Substitutions in a nanobody modelled against a Rhabditomorpha PDZ domain-containing protein

The starting design was a 117-residue nanobody (VHH) positioned against strands and loops of a PDZ domain-containing protein from Rhabditomorpha.

Target sequence: MERVTVRMARSDRRTPWGFGVTEAPDGAVLIVNVIGGSLADRAGLRNGDVVDKLEDLDNLDINAVDRLLVTAHEKIELIVTRFVLTGNGKKWQKLPRKP

Starting nanobody: DVQLVESGGGVVQPGGSLRLSCVASGYSIGALIVGWYRQAPGKEREKVAHIITEDRINYADSAKGRFTISRDESKNTVYLQMNSLRPEDTAAYYCRAFHRLTLEYYWGQGTLVTVSS

The two are predicted to dock like this:
Amino acid sequence: MERVTVRMARSDRRTPWGFGVTEAPDGAVLIVNVIGGSLADRAGLRNGDVVDKLEDLDNLDINAVDRLLVTAHEKIELIVTRFVLTGNGKKWQKLPRKP
Amino acid sequence: DVQLVESGGGVVQPGGSLRLSCVASGYSIGALIVGWYRQAPGKEREKVAHIITEDRINYADSAKGRFTISRDESKNTVYLQMNSLRPEDTAAYYCRAFHRLTLEYYWGQGTLVTVSS
């Protein structure tokens, strides 16, 4: 796994960041629905990232993350933990198909 | 499809130790959030420990200070080291995986732990 710092900025607070969040086990917050070409995508956010910090705050539940994203103005900074696939030809590099 | 196989359960005296293993196949544990649960006869299944990230590990109060969850990505395995075991730790122990991309949950079949004198 690796820690990734993600920073994005917008000139208009009504411009969407281009990602959603969902709850994961133990109230962890997971990045979902990153829109291709969005501010989030270009800043390097990826689906499946676990939110460690948002605006230098840790231990955030999903409600706190939502409030911070709604009140954010021109910039946000996240620190996320991302899994890293290593090597080639392994079956777990392949994303599972839906059942 | 993710498959989980627990092992390492058995019969142990109070104060003893056991190490449970959860071997994942079909997907890398790097993409999974894995936890241990237990269910004693006639009781609800309850959380024992989750490893969210290497720096974010949560234990149930009953497990703190006695149990340690860990990961070995080279073996695609999650462990539960259980020390200072008590009769109330007697249960079927299950691992559960949450897939970070598909958002699906997977359960193992369980391994039995019995703590008795």

Numbering is sequential along each chain, not by an antibody scheme. CDR1 lay against target P25, F83 and W92. CDR2 and framework K47 surrounded target D26, with CDR2 also reaching V50 and T81. CDR3 covered target A24, P25, L30, V32, N47 and F83. All structures and outcomes were computed, not measured by experiment. Substitutions refer to the binder, and each mutant was made from and compared with the baseline, the best design up to that point.

(1) N58G removed a CDR2 amide that hydrogen-bonded to target D26. Provided it was present, the binder's hold was predicted to tighten, and it became the baseline. G58 made no stable contact, but the binder shifted: I52 left target P25 for D26, A28 and V50, and H50 lost its hydrogen bond to D26. Removing the side chain may have allowed CDR2 to settle more comfortably.

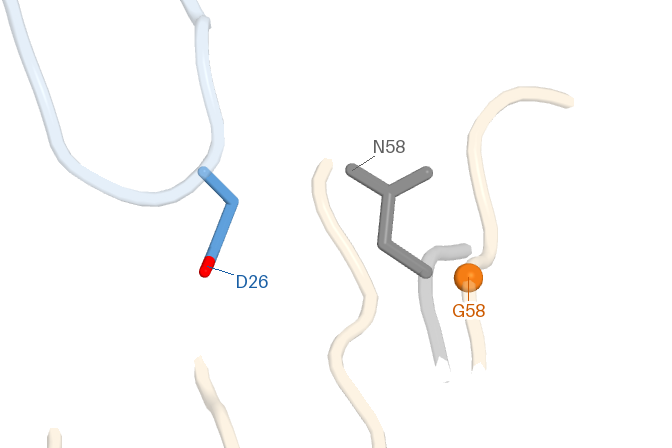
N58G beside target D26, with the old side chain gray, the new one orange and target residues blue. Dashes in these pictures mark polar contacts in a single prediction; only those that persist from model to model count as bonds in the text.

(2) F98Q+Y105K replaced CDR3 aromatics, F98 lying against target A24, P25 and L30, and Y105 against P25. Under this variant, predicted interaction was strongly disfavoured. No reliable pose emerged. Polar side chains probably suited this nonpolar patch poorly, although their separate effects were unresolved.

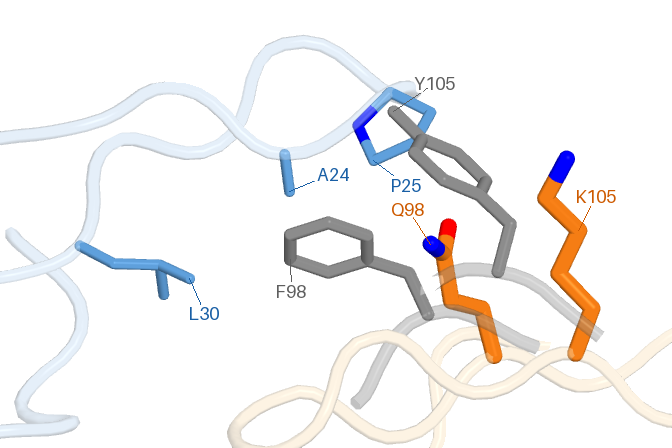
F98Q+Y105K with target A24, P25 and L30.

(3) G26L+A31G altered CDR1, where G26 grazed target W92 and Q93, and A31 rested on F83. The mutant was predicted to bind about as strongly as the baseline and was not kept. L26 only brushed Q93, and G31 only brushed F83. Binder S28 gained contact with F83 as R100 and L101 lost it, changes that may have offset one another.

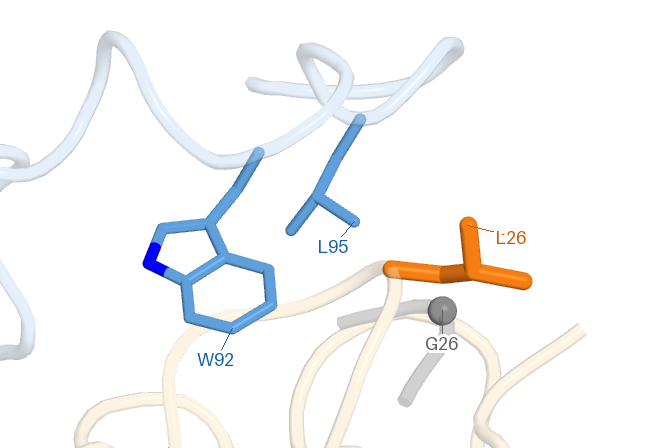
G26L with target W92 and L95.

(4) G30L+H50N changed a CDR1 glycine marginally touching target M1 and F83, and a CDR2 histidine against target D26. With both present, the modelled hold tightened, and both were carried forward. Binder L30 reached target L85, while N50 hydrogen-bonded to D26, although R56 lost its bonds to target V51 and D52. Added nonpolar burial or the new hydrogen bond could have explained the gain.

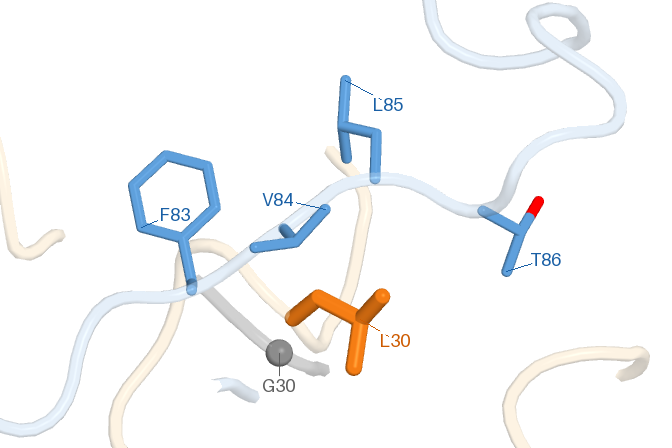
G30L with target F83, V84, L85 and T86.

(5) S28T+F98Q enlarged the CDR1 serine against target W92 and again replaced the ring over target A24, P25 and L30. Under this variant, computed interaction was strongly disfavoured, and no dependable pose was found. Loss of the ring, shared with mutant 2, was a plausible cause, but S28T could have contributed.

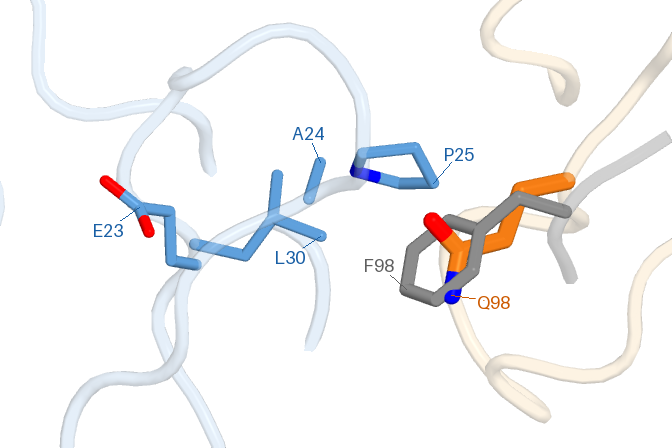
F98Q with target E23, A24, P25 and L30.

(6) D55S+H99F changed a CDR2 and a CDR3 residue, neither in stable contact with the target in the baseline. The mutant was predicted to be a much weaker binder. Neither new residue engaged the target, and binder L101 lost target N47. The contacts did not explain so large a decline.

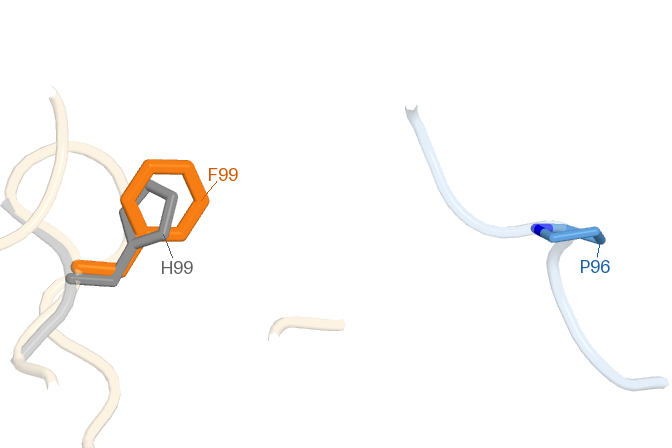
H99F with target P96.

(7) Y27L+H99R replaced a CDR1 tyrosine lying along target K94, L95 and P96, and the non-contacting CDR3 histidine. With this pair present, the predicted hold loosened greatly. L27 merely grazed target W92, and R99 grazed Q93. Binder R100 lost its hydrogen bond to the target T81 backbone, and L101 lost F83. Together with mutant 6, this suggested that H99 might support the shape of CDR3.

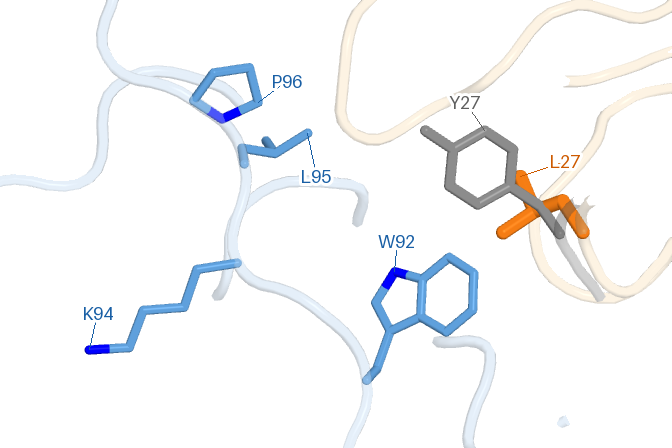
Y27L with target W92, K94, L95 and P96.

(8) I33F+N50H enlarged the CDR1 residue against target P25 and replaced the asparagine hydrogen-bonded to target D26. Under this variant, modelled interaction was disfavoured. F33 reached target A24, L30 and V50, and H50 touched D26 without the hydrogen bond. Binder I52 lost P25 and T53 lost V50, so the ring may have displaced useful CDR2 packing.

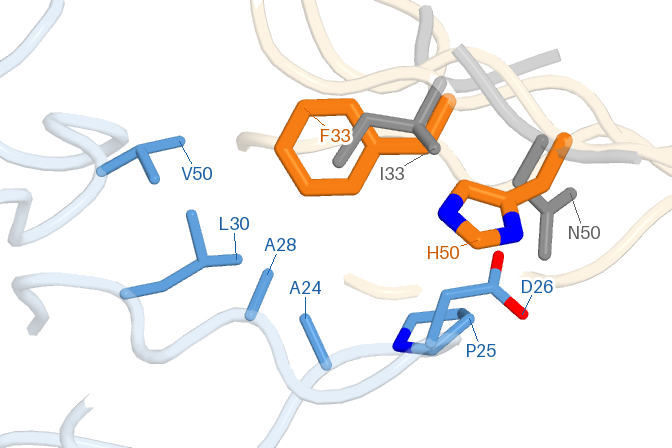
I33F+N50H with target A24, P25, D26, A28, L30 and V50.

(9) A31L+I52K altered the CDR1 alanine on target F83 and the CDR2 isoleucine against target P25 and D26. The mutant was predicted to bind much more weakly and had no reliable pose. Leucine may have crowded F83, or lysine may have been a poor replacement for nonpolar packing, despite the nearby aspartate.

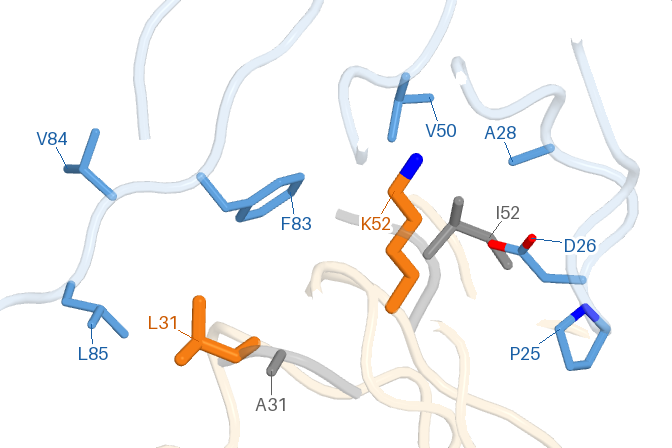
A31L+I52K with target P25, D26, A28, V50, F83, V84 and L85.

(10) N50H alone replaced the asparagine hydrogen-bonded to target D26. With it present, the predicted hold stayed about the same, and N50 was retained. H50 touched D26 without that bond, while binder R56 regained a hydrogen bond to the target V51 backbone and a salt bridge to target D52. This pointed to G30L as the main benefit in mutant 4, and I33F as the main liability in mutant 8.

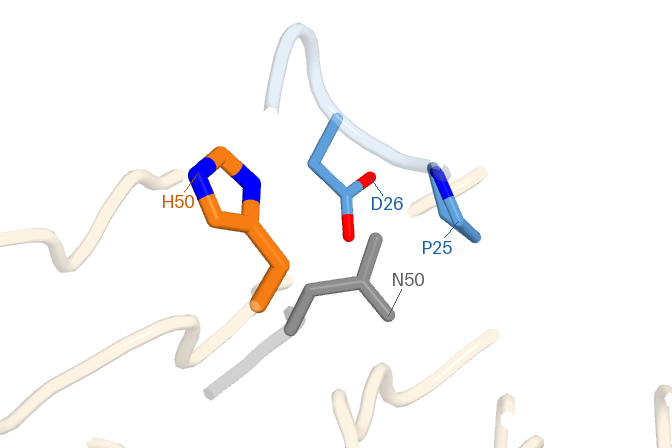
N50H with target P25 and D26.

(11) L101Y replaced a CDR3 leucine resting on target N47 and F83. Under this variant, predicted interaction was disfavoured. Y101 touched target N47, G48 and P96 and hydrogen-bonded to the F83 backbone, but binder R100 lost its bond to the T81 backbone. The larger ring may have fitted less well than leucine despite its wider reach.

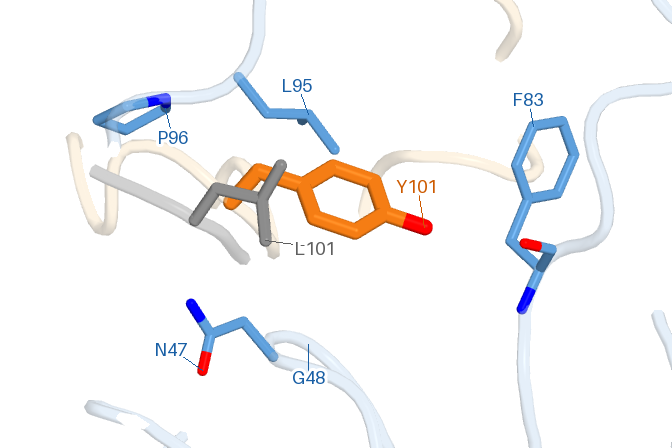
L101Y with target N47, G48, F83, L95 and P96.

(12) S28T+R56H changed the serine against target W92 and a CDR2 arginine against target A28. The mutant was predicted to be far weaker than the baseline, and no pose could be assigned with confidence. Branching beside W92, or loss of a long cation near target D26 and D52, could have been responsible.

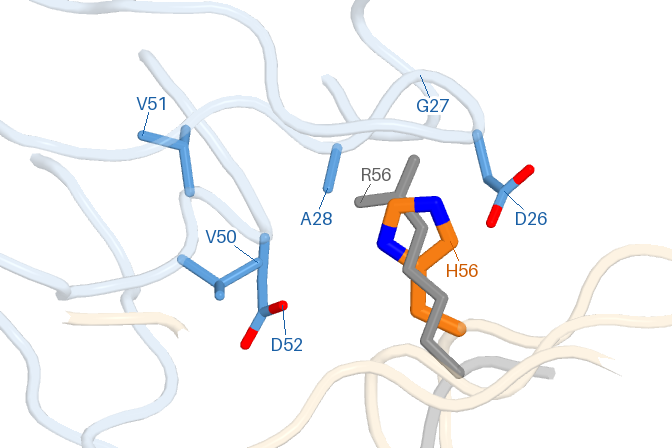
R56H with target D26, G27, A28, V50, V51 and D52.

(13) S28D+F98I introduced an acid at the target W92 contact and a branched aliphatic residue at the contact with target A24, P25 and L30. With both present, the computed hold loosened greatly, again without a reliable pose. Isoleucine may have lacked the ring's flat surface, or aspartate may have been poorly accommodated against tryptophan.

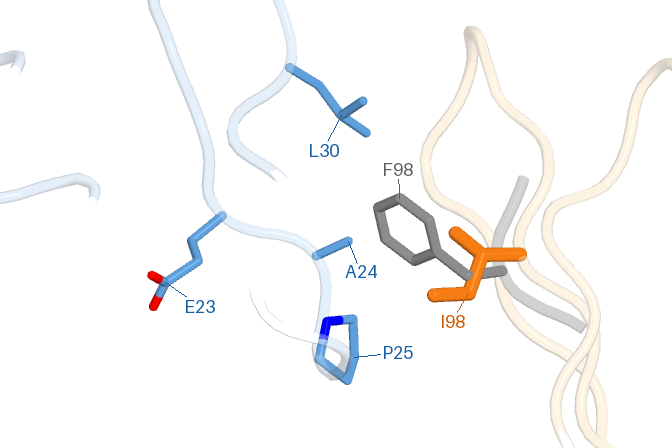
F98I with target E23, A24, P25 and L30.

(14) Y27T+R100K replaced the tyrosine along target K94, L95 and P96, and a CDR3 arginine that touched target M1 and F83 and hydrogen-bonded to the G48 and T81 backbones. Under this variant, predicted interaction was favoured, and it became the baseline. T27 only brushed target W92, while K100 lay against target L30 and F83 without those hydrogen bonds. The slimmer cation may have fitted better, but neither substitution was tested alone. Tyrosine was evidently dispensable here, adding to the suspicion on H99R in mutant 7.

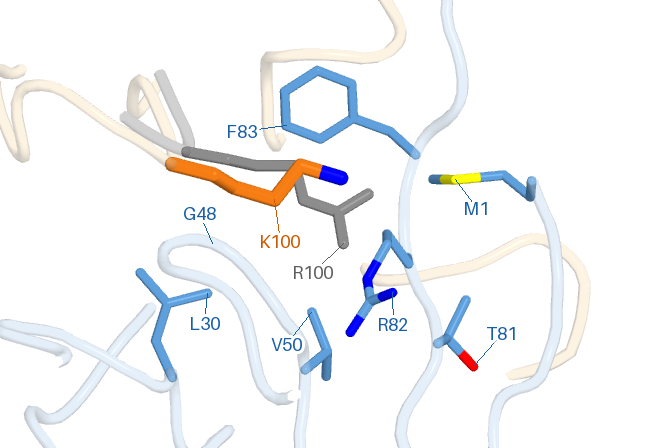
R100K with target M1, L30, G48, V50, T81, R82 and F83.

(15) T53W enlarged a CDR2 threonine seated against target V50 and T81. The mutant was predicted to bind far more weakly and yielded no dependable pose. These strand residues probably left too little room for an indole ring.

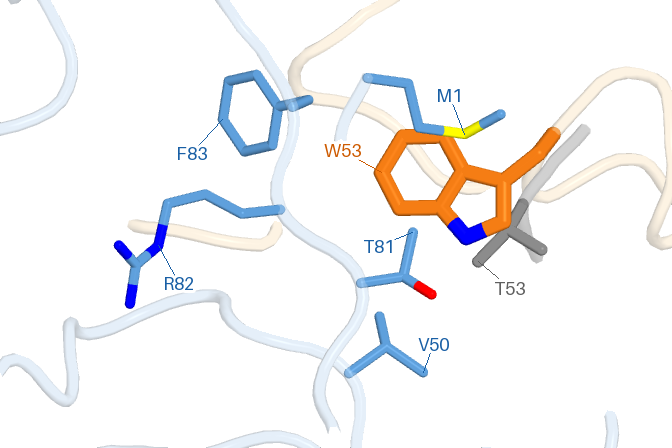
T53W with target M1, V50, T81, R82 and F83.

(16) K100L removed the charge from the CDR3 side chain against target L30 and F83. With it present, the modelled hold loosened greatly. L100 kept the same partners, but binder I52 lost target P25 and D26, and T53 lost V50, despite new salt bridges from binder D55 to target R3 and binder R56 to target D52. The site appeared to prefer a long, unbranched, positive side chain.

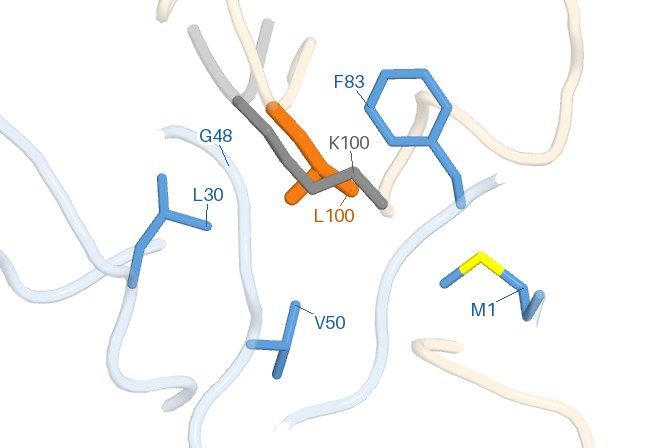
K100L with target M1, L30, G48, V50 and F83.

(17) F98M+L103V altered CDR3, where F98 covered target A24, P25 and L30, and L103 touched target T22 and V32. Under this variant, computed interaction was strongly disfavoured. The binder adopted a different pose, with M98 on target L68 and V103 on R67 and T71. Nonpolar character alone was apparently insufficient to hold the original site.

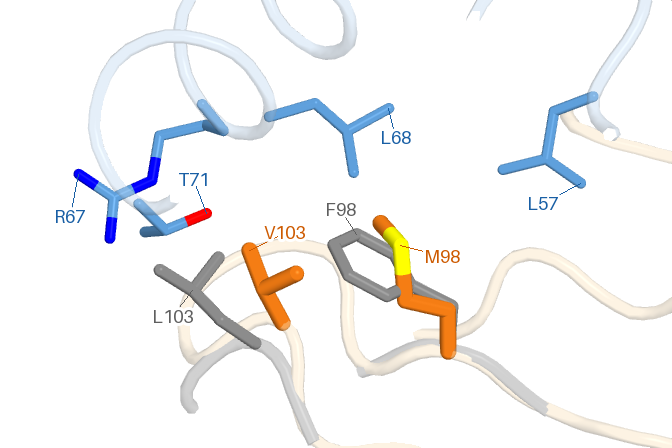
F98M+L103V with target L57, R67, L68 and T71, the old binder laid onto the new pose.

(18) S28G+L101E removed the side chain against target W92 and acidified the position against target N47 and F83. The mutant was predicted to be a much weaker binder. G28 made no stable contact, and E101 retained only F83. Lost packing or a carboxylate against the aromatic ring could have accounted for the decline.

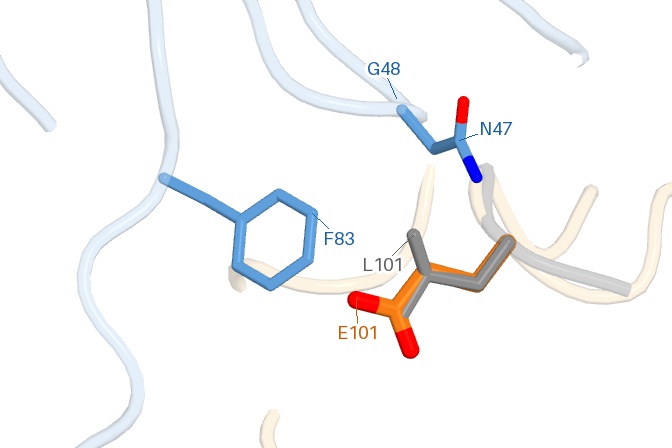
L101E with target N47, G48 and F83.

(19) I52Y+G58Y enlarged the isoleucine against target P25 and D26 and the glycine that grazed D26. With both present, the predicted hold loosened greatly, and no reliable pose remained. The rings probably crowded the target's D26 turn, consistent with the benefit of shrinking position 58.

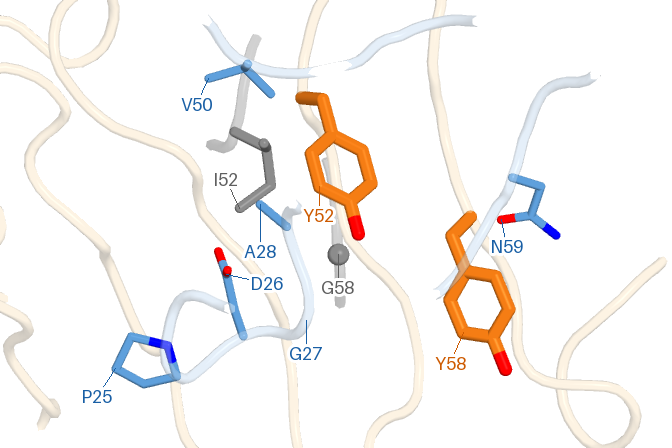
I52Y+G58Y with target P25, D26, G27, A28, V50 and N59.

The best design was mutant 14, carrying Y27T+G30L+H50N+N58G+R100K. It was predicted to bind far better than the starting design, with a confidently modelled interface.

Final nanobody: DVQLVESGGGVVQPGGSLRLSCVASGTSILALIVGWYRQAPGKEREKVANIITEDRIGYADSAKGRFTISRDESKNTVYLQMNSLRPEDTAAYYCRAFHKLTLEYYWGQGTLVTVSS

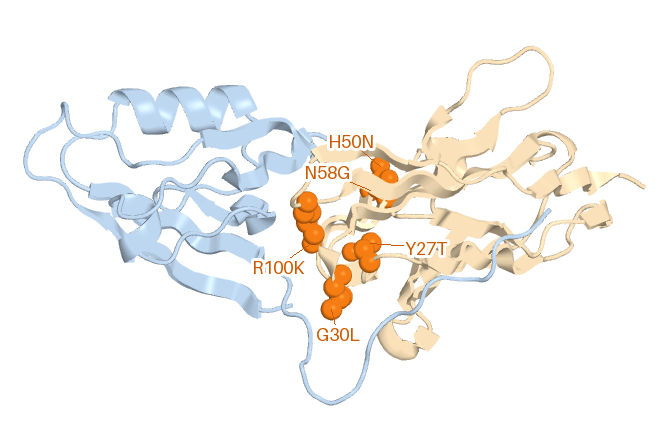
The final complex, with the target pale blue, the binder pale orange and side chains differing from the start as orange spheres.

Overall, the predictions favoured close nonpolar coverage of two target regions. The A24, P25 and L30 patch took the aromatic ring of binder F98, flanked by aliphatic I33 and I52, with L103 on target T22 and V32. Target F83 was surrounded by binder L30, A31, L101 and a long cation, K100. Around target D26, the predictions favoured glycine at binder position 58 and accepted asparagine or histidine at 50, alongside the K47 salt bridge. Small binder residues suited the contacts with target V50 and T81 (T53) and W92 (S28).

The predictions argued against bulky rings at binder positions 53, 101 and probably 33, and against leucine at 100. Every mutant altering S28, I52, F98 or H99 also scored far worse in the models, although each carried another substitution, so the case for preserving these residues was indirect. Additional hydrogen bonds or salt bridges were not reliably favoured when the existing packing was disturbed.